# Substitutions in a minibinder against a carboxymuconolactone decarboxylase family protein

The target is a carboxymuconolactone decarboxylase family protein from Sphingomonas crocodyli.

Target sequence: MTTSSSSSASVPSARRFMSARAPTASIWRWNSDLPGPAGALPPGPFPRCCMADHNPTEQDMIARGQAVFDDCYRGVVPQPPQIDPKGFSGMTMKMFNDFWGGIEQLSMRDKRMVILGGLLSHGRADMFTIHAECALRNGEMDANELRGVVLMALPYIGFPNASVCMMASEQVIAKVQSGAPVQPPSF

Starting binder sequence: MSEEELEGPLSYDELIERLKELIKKGDMATAYSQLDKEFIYYSETGSDDELFDFVREFFLFIY

All structures and outcomes here come from computational prediction, not from an assay.

## Helix 1 and the target's C-terminus

The first trial, I23->L/S47->E, comes out behind the starting binder in the prediction. Leucine keeps isoleucine's contact with target F187, while E47 has no steady partner. The binder shifts, gaining contacts with target P81 and W28 but losing some with S13, A14 and R15, which may explain the setback.

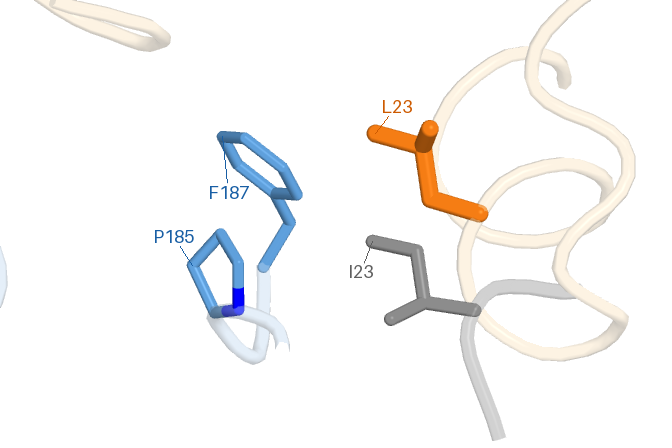
I23->L beside target P185 and F187, with the old side chain gray, the new one orange and target residues blue. Dashes in these pictures mark polar contacts in a single prediction; a bond that most other predictions lack is treated as absent in the text.

With K20->I/E44->Y, the modelled interface deteriorates sharply. Binder K20 lies against target F187 in the parent sequence, and E44 grazes target R15. The variant cannot be placed reliably, so any cost of trading these charges for hydrophobic groups remains an inference.

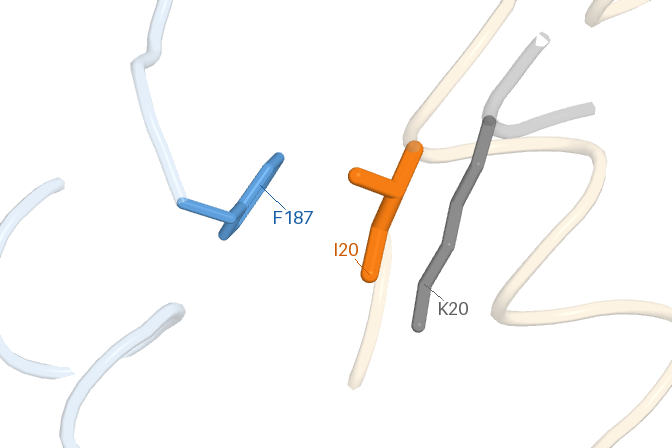
K20->I beside target F187.

## Helices 2 and 3 and the binder's C-terminus

F39->L/V55->K is strongly disfavored by the calculation, which finds no dependable pose. Binder F39 in helix 2 and V55 in helix 3 both meet target M18 and M91, and F39 also covers K86, G87 and F88. Shrinking the ring to leucine or adding a charge could disrupt this largely nonpolar cluster.

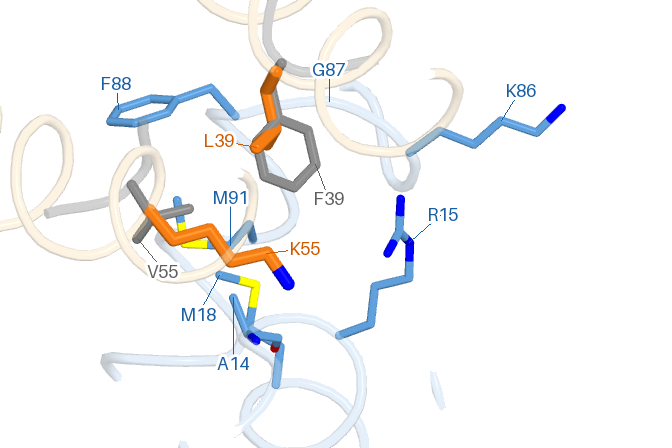
F39->L/V55->K overlaid on the parent pose, near target M18, K86, G87, F88 and M91.

E44->W/L51->Q falls far behind in the prediction. Binder L51 in helix 3 rests on target A14 and R15, whereas E44 is peripheral. Polar glutamine may replace leucine's packing poorly, but the variant's position is too uncertain to tell.

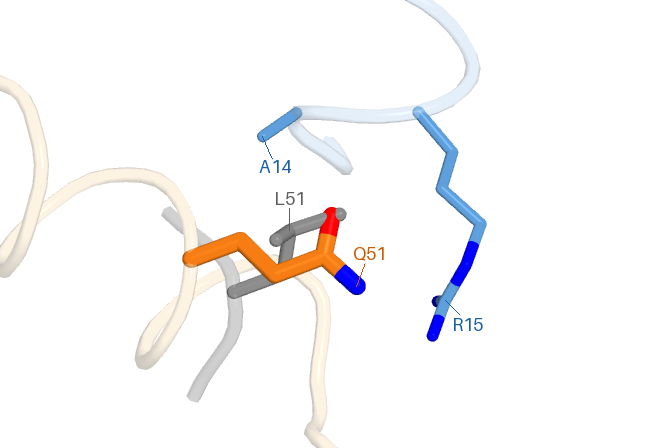
L51->Q overlaid on the parent pose, beside target A14 and R15.

After E44->D/Y63->L, the modelled interaction gets much weaker, and no reliable arrangement emerges. The binder's terminal Y63 sits among target F69, Y73, V77, F88 and T92. Leucine probably fills this aromatic pocket less well, although the shorter acid at position 44 may contribute.

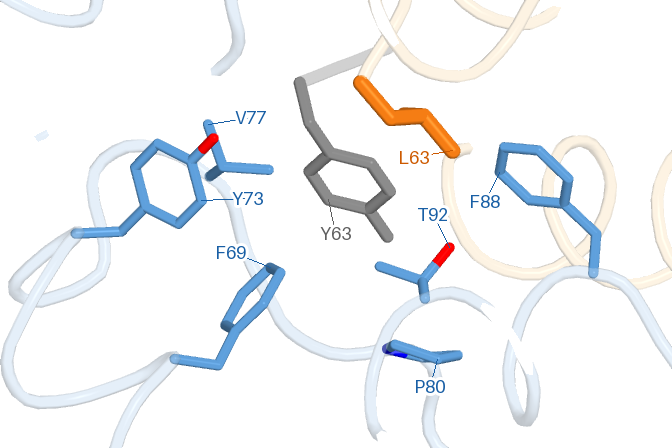
Y63->L among target F69, Y73, V77, F88 and T92.

With I23->F/F39->Y, the modelled interface improves. Binder F23 meets target F187, now pairing two aromatic rings, while Y39 keeps target K86, G87, F88 and M91 but leaves M18. The pose shifts, bringing binder M28 onto target P81 and removing packing by binder D48, L51 and F54. Either substitution could be responsible, and both pass into the parent sequence.

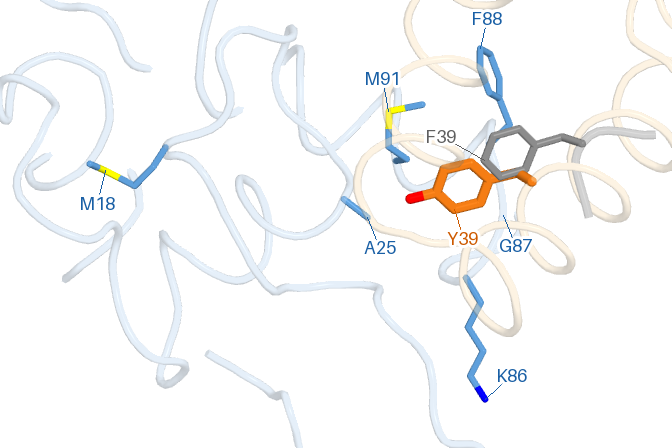
F39->Y near target M18, K86, G87, F88 and M91.

I40->N/F52->S comes out far behind this new parent sequence in the prediction. Beforehand, binder I40 contacts target K86 and G87, and F52 contacts target R21 and T24. The variant has no trustworthy pose, plausibly because polar side chains replace the hydrophobic surface at both sites.

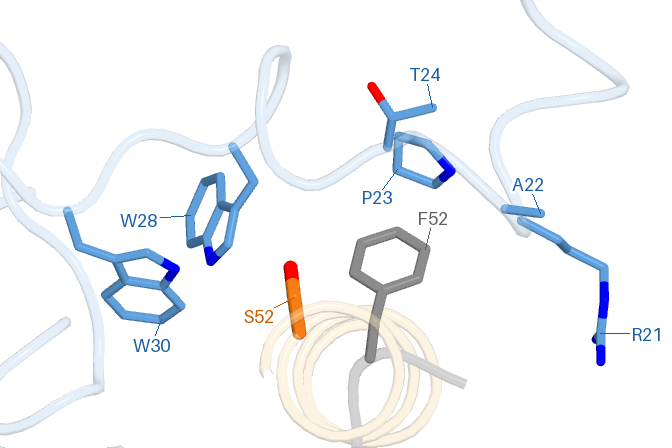
F52->S near target R21, A22, P23 and T24.

Y39->F/Y63->F makes the modelled interaction much weaker. Position 39 keeps its partners. Binder F63 retains target T92 and the backbone hydrogen bonds to Y73 and H131, and gains F96, but loses packing against F69, Y73, V77 and F88. Binder M28 also leaves target P81. One or both tyrosine hydroxyls may therefore help set the pose.

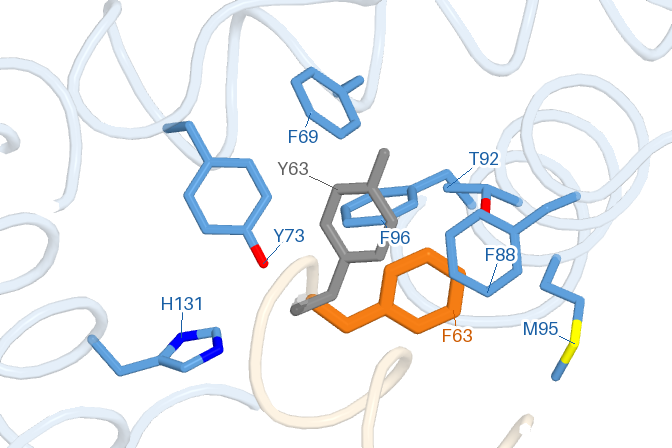
Y63->F among target F69, Y73, F88, T92, F96 and H131.

F58->Y/F59->Y is heavily disfavored by the calculation. In a shifted pose, binder Y58 still touches target F88, and Y59 adds target T92 to M95 and F96. Lost contacts do not explain the result, but burying hydroxyls against this mostly nonpolar surface may be costly.

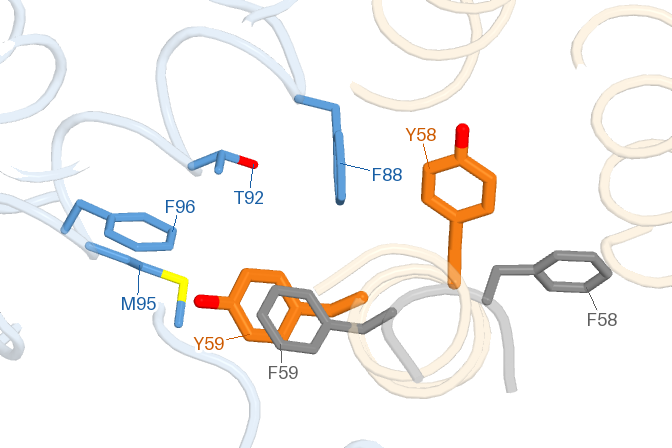
F58->Y/F59->Y against target F88, T92, M95 and F96.

## The loop between helices 2 and 3 and its flanks

With S43->M/G46->F, the modelled interface deteriorates greatly, leaving the binder's placement unresolved. Neither position has a steady target contact in the parent sequence. Glycine permits turns that other residues strain to adopt, so the cost may lie within the binder's own loop.

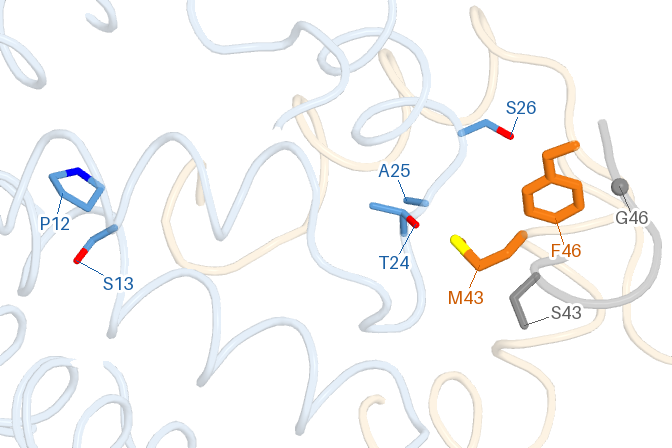
S43->M/G46->F near target P12, S13, T24, A25 and S26.

G46->I/F52->M also ends far behind in the prediction. Position 46 still has no steady partner, and M52 lacks phenylalanine's contacts with target R21 and T24. The binder moves, and its V55 gains target M95. Losing either the flexible glycine or the ring could outweigh that gain.

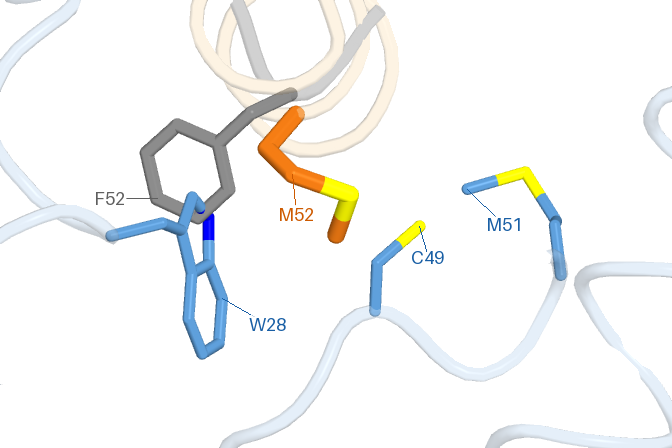
F52->M with the parent binder overlaid on the new pose, near target W28, C49 and M51.

For Y39->R/F59->W, the modelled interaction gets far weaker, with no credible pose. Arginine puts a charge where binder Y39 meets target F88 and M91, and tryptophan adds bulk where F59 meets target M95 and F96. Either could spoil the fit.

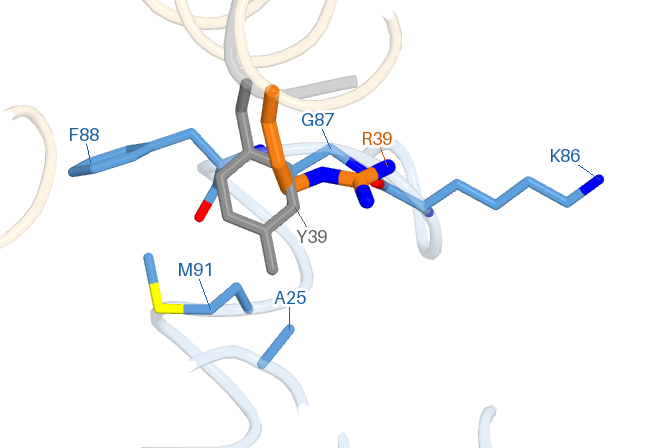
Y39->R overlaid on the parent pose, near target K86, G87, F88 and M91.

E44->R/T45->I, at the end of helix 2, is strongly disfavored by the calculation. Neither position holds a target contact before or after, and the shifted pose even brings binder Y32 and F54 onto target F88. The contacts leave this outcome unexplained.

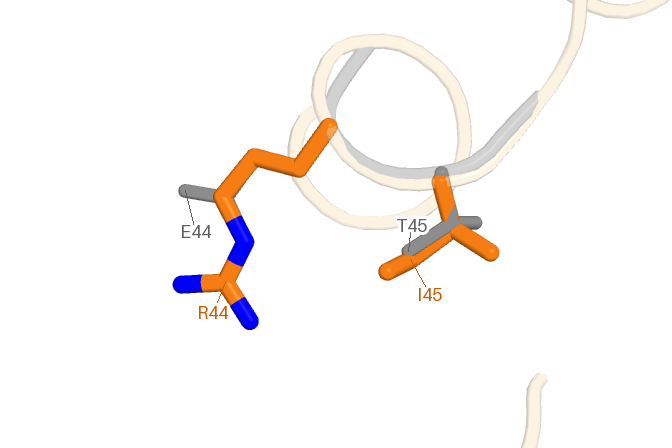
E44->R/T45->I with the parent binder overlaid on the new pose and no target residue close enough to draw.

## Helix 2 along the target's P78 to S89 segment

D36->I/Y63->I makes the modelled interface deteriorate severely, and the pose becomes uncertain. Binder D36 hydrogen-bonds to the backbone of target F88 and S89 and to the S89 side chain. Isoleucine cannot make these bonds, and at position 63 it removes the ring from the aromatic pocket. Both losses may matter.

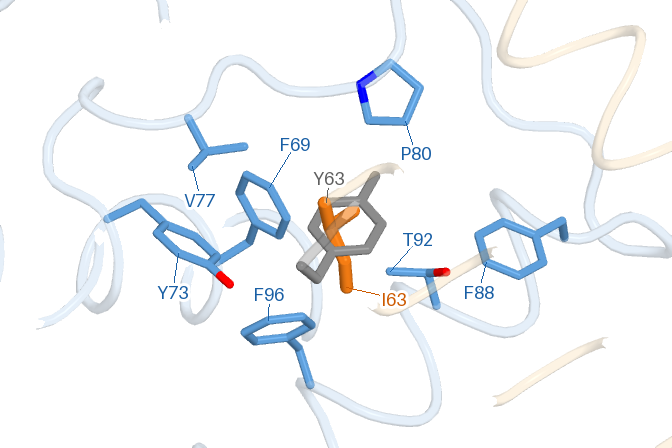
Y63->I overlaid on the parent pose, among target F69, Y73, V77, F88 and T92.

D36->N/D49->K comes out far behind in the prediction, again without a reliable placement. Asparagine removes a like charge near target D84, but aspartate may be the better partner for backbone amides at the start of the target helix. Binder D49 only brushes target R21, yet its charge reversal cannot be excluded as the cause.

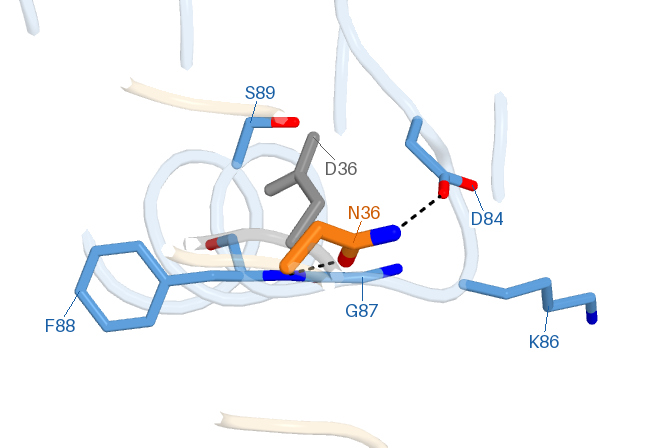
D36->N beside target D84, K86, G87, F88 and S89.

With M28->L/D48->K, the modelled interaction gets stronger. Binder M28 touches target P81, whereas L28, in a shifted pose, reaches both P78 and P81. K48 has no steady partner, where D48 skims target R15 and T24. Branched leucine may suit the nonpolar proline rings, though the charge reversal could also contribute. Both substitutions are kept.

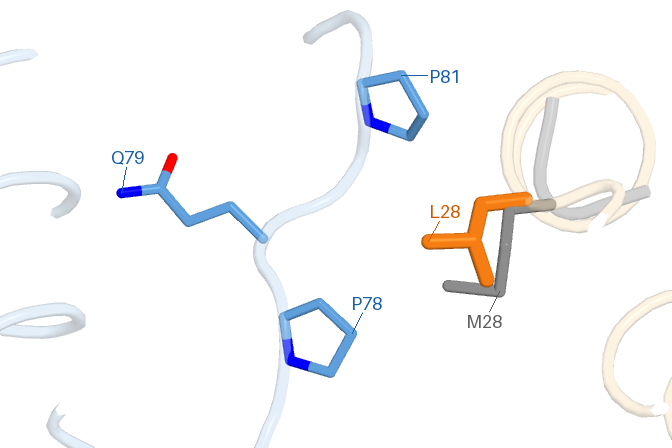
M28->L beside target P78, Q79 and P81.

## The interface as a whole

The best design carries I23->F/M28->L/F39->Y/D48->K and comes out far ahead of the start, with a confidently predicted interface.

Final binder sequence: MSEEELEGPLSYDELIERLKELFKKGDLATAYSQLDKEYIYYSETGSKDELFDFVREFFLFIY

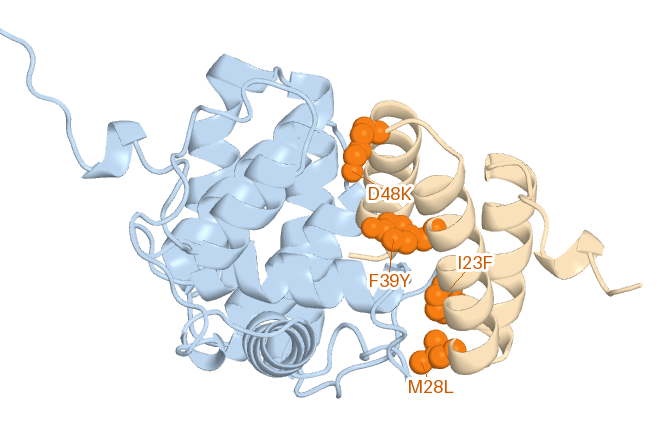
The final complex, with the target pale blue, the binder pale orange and side chains that differ from the start as orange spheres.

The predictions favor a binder that surrounds target F88 and covers M91, M95 and F96 with hydrophobic side chains, here binder L35, Y39, V55, F58, F59 and I62. They favor aspartate at 36 for hydrogen bonds to target F88 and S89, and tyrosine at 63 for the pocket lined by target F69 and Y73. At the edges, the preferred binder sets F23, K20 and F61 against target F187, L28 against target P78 and P81, and I40 against target K86 and G87.

Because the substitutions come in pairs, preferences at single positions are inferences. With that limit, the predictions disfavor charges at binder positions 39 and 55, polar replacements at 40, 51 and 52, hydroxyls at 58 and 59, and loss of D36 or Y63. They also favor leaving binder residues 43 to 47 unchanged, since every variant altered there falls behind despite the segment's sparse contact with the target.